# Side-chain changes in a minibinder against an archease domain-containing protein

The target is an archease domain-containing protein from unclassified Candidatus Omnitrophota.

Target sequence: MKPYELIDHTADIGIKVYGKDLAELFKNAAFAMFDIIADLSSLKNSVTVDIKKDAPNSEELLVAWLDELLYNFYTKGLIFSQFEIVDLNDSHITAKAFGRHIGENRSRLKTEIKAVTYHELKIENKNNIWQTQLIFDV

Starting binder sequence: QKKTRREKTEREKKRQEERREKRKIVRALMRKLRRIKWKYMKSSSDNDDDPEEEKFEKAIEKEYEELKKLLD

Structure prediction before any mutation:
Amino acid sequence: MKPYELIDHTADIGIKVYGKDLAELFKNAAFAMFDIIADLSSLKNSVTVDIKKDAPNSEELLVAWLDELLYNFYTKGLIFSQFEIVDLNDSHITAKAFGRHIGENRSRLKTEIKAVTYHELKIENKNNIWQTQLIFDV
Amino acid sequence: QKKTRREKTEREKKRQEERREKRKIVRALMRKLRRIKWKYMKSSSDNDDDPEEEKFEKAIEKEYEELKKLLD
């Protein structure tokens, strides 16, 4: 099963993200976001960032998780392509993000993502498959 | 003596709503700074020794970090 797929949306980029559990959903969402931002092919990861976030529910937690990754991208030039979920529930995530500095690979940058939005965000479990839509402001 | 569950729930909803509105404003400002930062990341070349451009980029990064603190 694909980790994500594009959906038809007008000015923004929308995706539908899937996972066999909530942890996989969160990892696939993060991967999709960076796969939109940059060409990840053949890049070797050399940096690990530890992330801890809290939120009132799983939808807000997903946004907080992605926002923290975007923060690292915009302040440190880090692109991430692999993730390890250490602890996850409806209100907390502890994870490791594996990536590298974009550095001299600026030509790999594809699409600006200005924000992760709450628009149409609803995490659901349908037939034992976790899924949600995500709309990025580009 | 005791507050009803309804009163406590309504107070919690109001507080949650206020936090969400504050976060929305801060995230909108961060979105604007991200646009500026992206432009510098895309347009920057090996000529990153321009002192005026470096000073401006540091100022933008500082503002972005201050906004991030408000979300945390």

All structures and effects described here are computed predictions, not experimental measurements.

## The connecting loop and the second helix

If p.Ser45Pro is tested, it should come out level with the starting design, our first reference. In the binder's loop, serine and proline alike only graze target Arg106. Binder Glu61 also settles against target Thr75, to no evident benefit. A change is carried forward only when it improves on the reference, so serine stays.

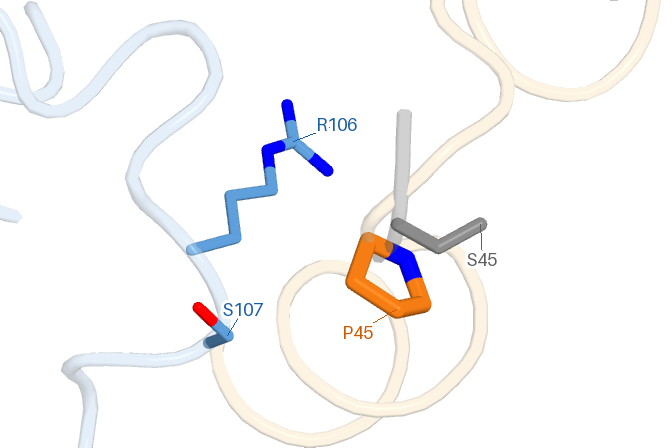
Binder p.Ser45Pro near target Arg106 and Ser107, with the old binder overlaid on the new pose, the old side chain gray, the new one orange and target residues blue. In every panel, a dashed line is a polar contact in that particular model; only those that persist from model to model count as bonds in the text.

If p.Lys68Ala is made, binding is likely to be comparable. On the second helix, binder Lys68 forms a salt bridge with target Glu68 but lies near the positive target Lys53. Alanine still touches target Tyr71 and removes both the attraction and the repulsion, which may cancel.

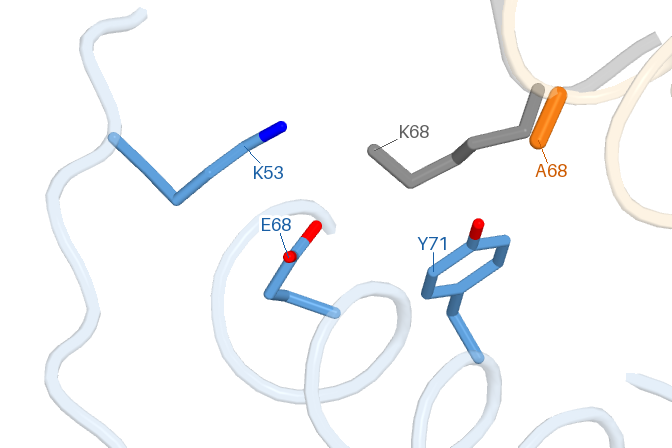
Binder p.Lys68Ala with target Lys53, Glu68 and Tyr71.

The p.Ala59Ser variant is predicted to bind as strongly as the reference. Neither side chain makes a lasting contact with the target from this second-helix position.

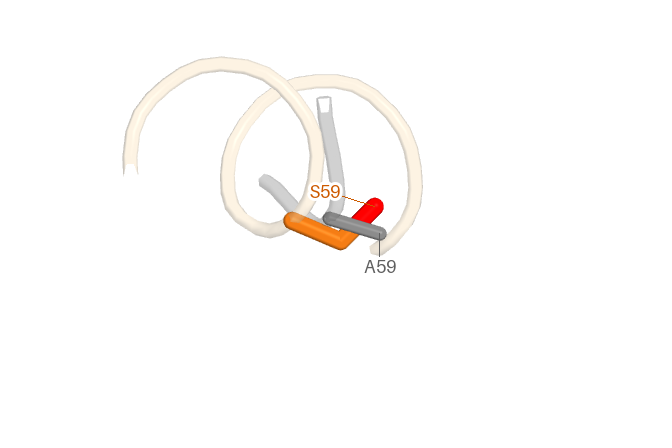
Binder p.Ala59Ser, with no target residue close enough to show.

With p.Leu70Met, the binder should again finish level. Neither hydrophobic residue engages the target from here on the second helix. Elsewhere, binder Arg34 loses its packing against target Lys114 at no apparent cost.

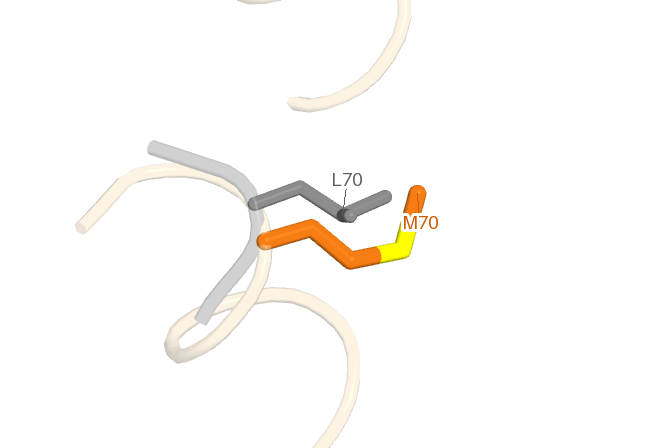
Binder p.Leu70Met, with no target residue nearby.

If p.Glu61Gln is made, binding is likely to be far better, and this variant becomes the reference. Glutamate at this second-helix position only brushes target Thr75, whereas glutamine rests against it and hydrogen bonds to its backbone. A neutral amide is probably easier to bury here than a carboxylate.

Other adjustments may contribute: binder Met30 and Met41 gain contact with target Tyr71 and Tyr74, respectively, while binder Arg35 stops packing against target Lys114.

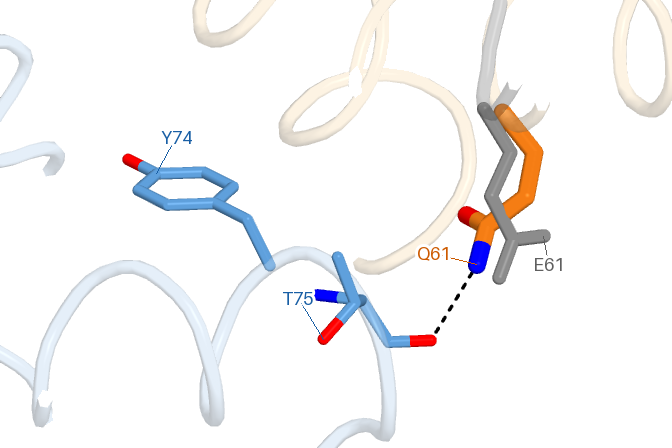
Binder p.Glu61Gln with target Tyr74 and Thr75.

The p.Gln61Val variant is predicted to bind more weakly than this new reference. Valine still touches target Thr75, but the hydrogen bond disappears, as do both new methionine contacts and the packing of binder Arg34 against target Leu70. Contacts gained by binder Arg35 and Glu65 do not compensate. A short, branched, nonpolar side chain seems a poorer fit, and Gln61 stays.

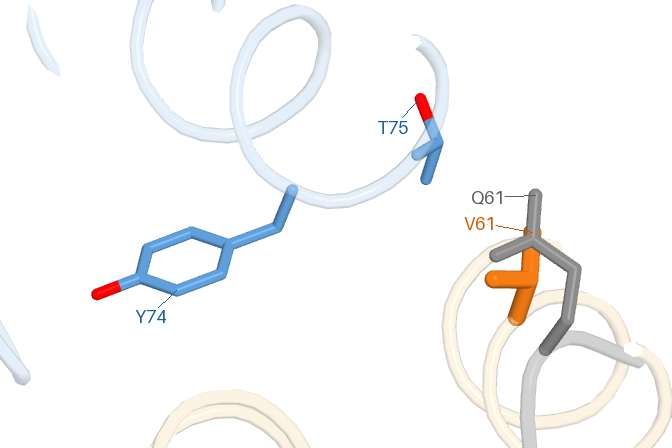
Binder p.Gln61Val with target Tyr74 and Thr75.

## Along the first helix and into the loop

If p.Arg35Val is tested, it should come out ahead of the reference. Binder Arg35, on the first helix, holds a positive charge close to target Lys114. Valine instead packs against that lysine, plausibly relieving repulsion while offering a nonpolar surface to its hydrocarbon stem. The reference now carries both Val35 and Gln61.

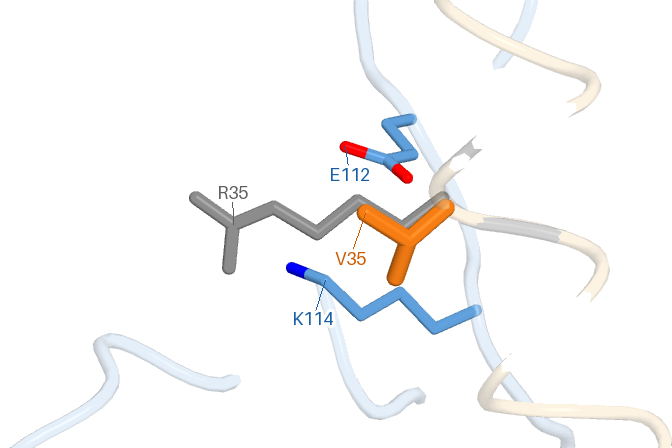
Binder p.Arg35Val with target Glu112 and Lys114.

With p.Lys2Arg, binding is likely to be comparable. The change preserves the charge at the start of the first helix, where neither residue has a steady partner on the target.

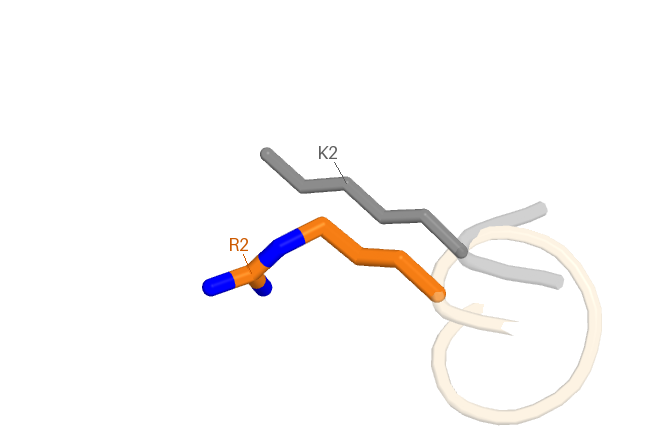
Binder p.Lys2Arg, with the old binder overlaid on the new pose and no target residue nearby.

The p.Arg23Lys variant is expected to bind as strongly as the reference. Binder Arg23 forms a salt bridge with target Asp67 that lysine fails to maintain. That bridge appears dispensable, perhaps because binder Arg27 pairs with the same aspartate.

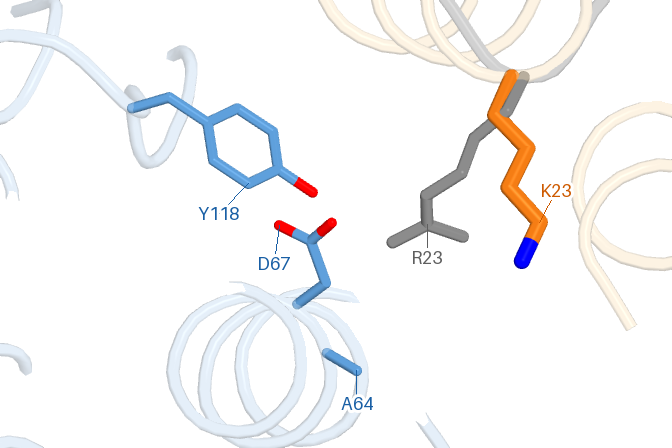
Binder p.Arg23Lys with target Ala64, Asp67 and Tyr118.

If p.Lys42Met is tested, it should finish level with the reference. Near the end of the first helix, binder Lys42 lies against target Leu109 and hydrogen bonds to its backbone. Methionine, similarly long but uncharged, keeps only the packing, suggesting that the bond adds little overall.

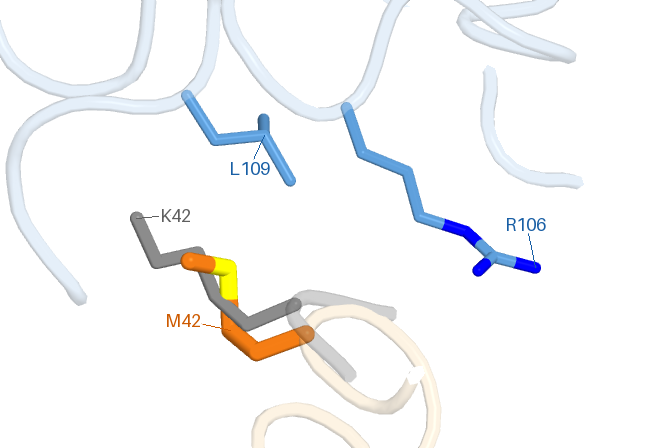
Binder p.Lys42Met with target Arg106 and Leu109.

If p.Ser45Pro is made again, now in the current reference, binding is likely to be comparable. This time proline sits against target Arg106, which serine only skims, but the closer contact brings no clear advantage.

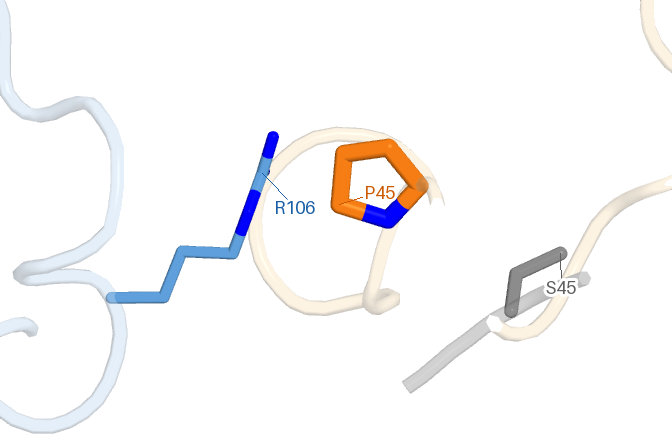
Binder p.Ser45Pro beside target Arg106, with the old binder overlaid on the new pose.

The p.Glu17Asp variant is predicted to match the reference in binding strength. It shortens an acidic side chain on the first helix, with no consistent target contact before or after.

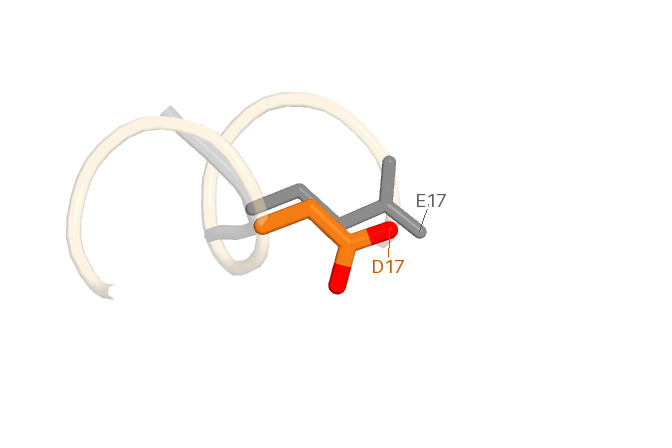
Binder p.Glu17Asp, with no target residue in range.

## Around the target's aromatic patch and its flanks

If p.Trp38Lys is tested, it should come out far behind the reference. On the first helix, binder Trp38 spreads its indole ring against target Phe73, Tyr74 and the loop from Leu109 to Glu112. The lysine variant cannot be placed reliably on the target, so its contacts are unknown. A slender, charged chain probably cannot replace that broad aromatic surface.

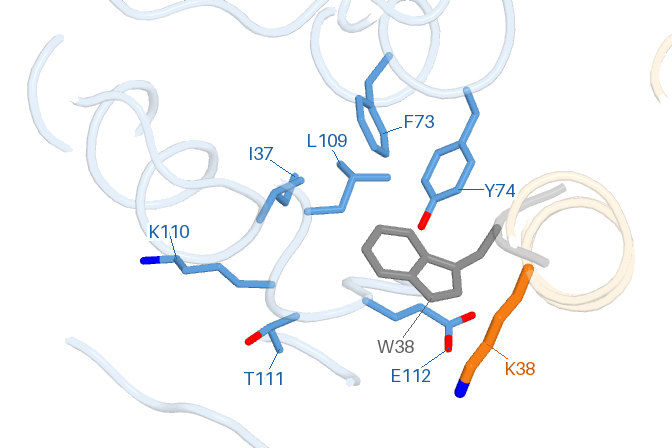
Binder p.Trp38Lys overlaid on the reference pose, with target Ile37, Phe73, Tyr74 and Leu109 to Glu112.

With p.Gln61His, binding is likely to be comparable. Histidine keeps the packing against target Thr75 without the backbone hydrogen bond, so that bond alone is unlikely to explain glutamine's advantage. Taken with glutamate and valine, this suggests that the position suits a polar, largely uncharged side chain with enough reach.

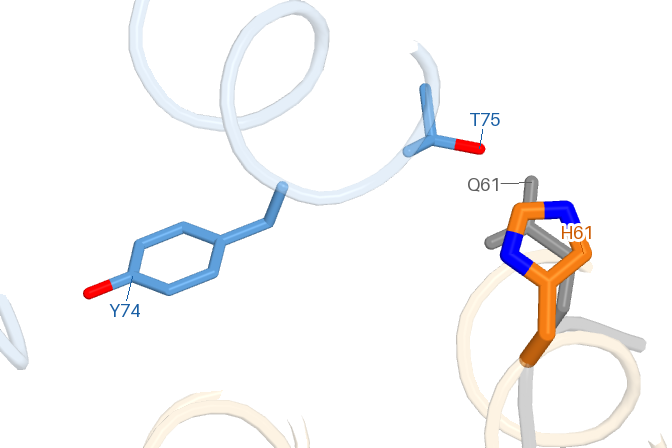
Binder p.Gln61His with target Tyr74 and Thr75.

The p.Arg23His variant is expected to bind as strongly as the reference. Like lysine, histidine gives up the salt bridge to target Asp67 and finds no stable replacement, further evidence that this pairing contributes little.

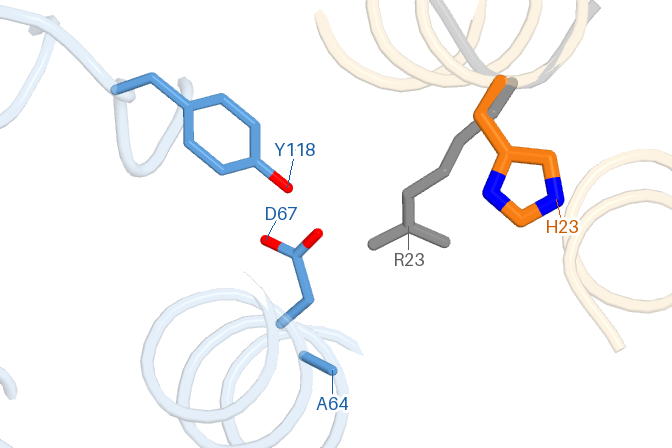
Binder p.Arg23His with target Ala64, Asp67 and Tyr118.

If p.Arg34Asp is tested, it should fall behind the reference. From the first helix, binder Arg34 lies along target Leu70, Tyr74 and Lys114 and hydrogen bonds to the lysine's backbone. Aspartate loses that bond and the leucine contact. Farther away, binder Gln61 lets go of target Thr75, and binder Asp72 loses its salt bridge with target Lys53. An acid beside a lysine might look attractive, but arginine's length and hydrogen-bond donors seem to matter more.

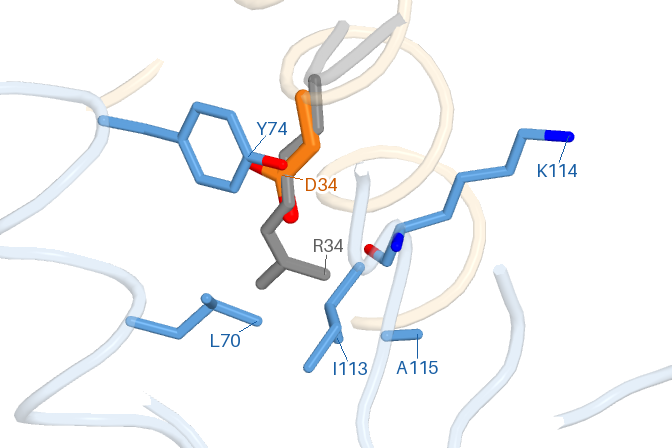
Binder p.Arg34Asp with target Leu70, Tyr74 and Ile113 to Ala115.

If p.Ser45Tyr is made, binding is likely to be comparable. Serine's glancing contact with target Arg106 goes, and the large ring finds no steady partner from this loop position.

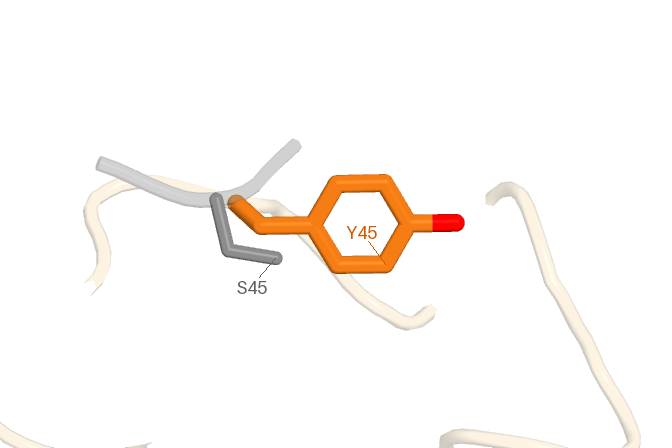
Binder p.Ser45Tyr, with no target residue close enough to show.

The p.Tyr64Trp variant is predicted to bind more weakly than the reference. Both rings reach from the second helix to target Tyr71, Tyr74 and Thr75. With tryptophan, binder Met41 gains contact with target Leu109, while binder Gln61 loses its hydrogen bond to target Thr75. The bulkier ring may disturb the local fit, but since histidine at binder position 61 manages without that bond, the contacts do not fully explain the result.

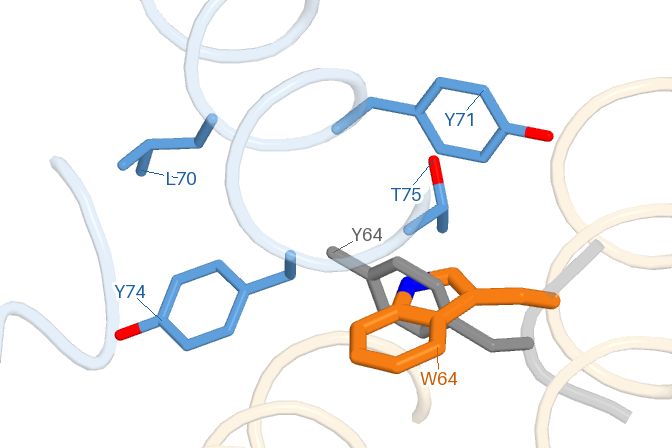
Binder p.Tyr64Trp with target Leu70, Tyr71, Tyr74 and Thr75.

## The interface as a whole

The best design is p.Arg35Val + p.Glu61Gln. It has a confidently modelled interface and is predicted to bind far better than the starting design.

Final binder sequence: QKKTRREKTEREKKRQEERREKRKIVRALMRKLRVIKWKYMKSSSDNDDDPEEEKFEKAIQKEYEELKKLLD

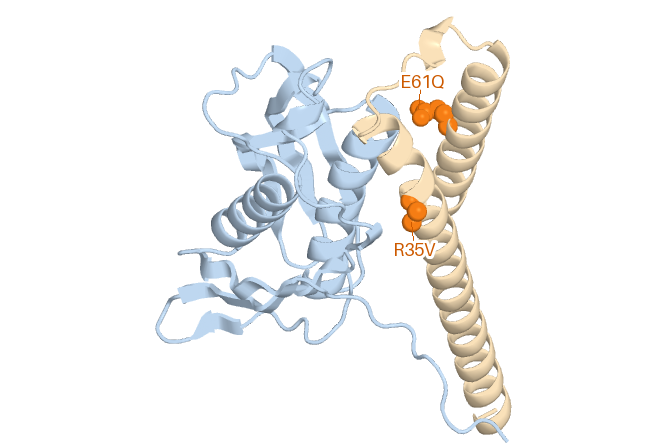
The final complex, with the target pale blue, the binder pale orange and the side chains of p.Arg35Val + p.Glu61Gln as orange spheres.

The predictions favor a binder that covers the target's aromatic helix face, from Leu70 to Thr75, and the neighboring stretch from Leu109 to Lys114. On the binder, that means a broad aromatic ring at Trp38, a long hydrogen-bond donor at Arg34, and tyrosine over tryptophan at position 64. Position 61 does best with glutamine or histidine against target Thr75, and position 35 with a small nonpolar side chain such as valine against target Lys114.

Binder Arg27 and Arg31 form modelled salt bridges with target Asp67 and Asp137, respectively, though no variant tests their worth. Binder positions 23, 42, 45 and 68 tolerate the substitutions tried without gaining from them, as do those away from the interface.

In the binder, the predictions argue against glutamate or valine at position 61, a positive charge at 35, a short acid at 34, extra bulk at 64 and, above all, trading Trp38 for lysine.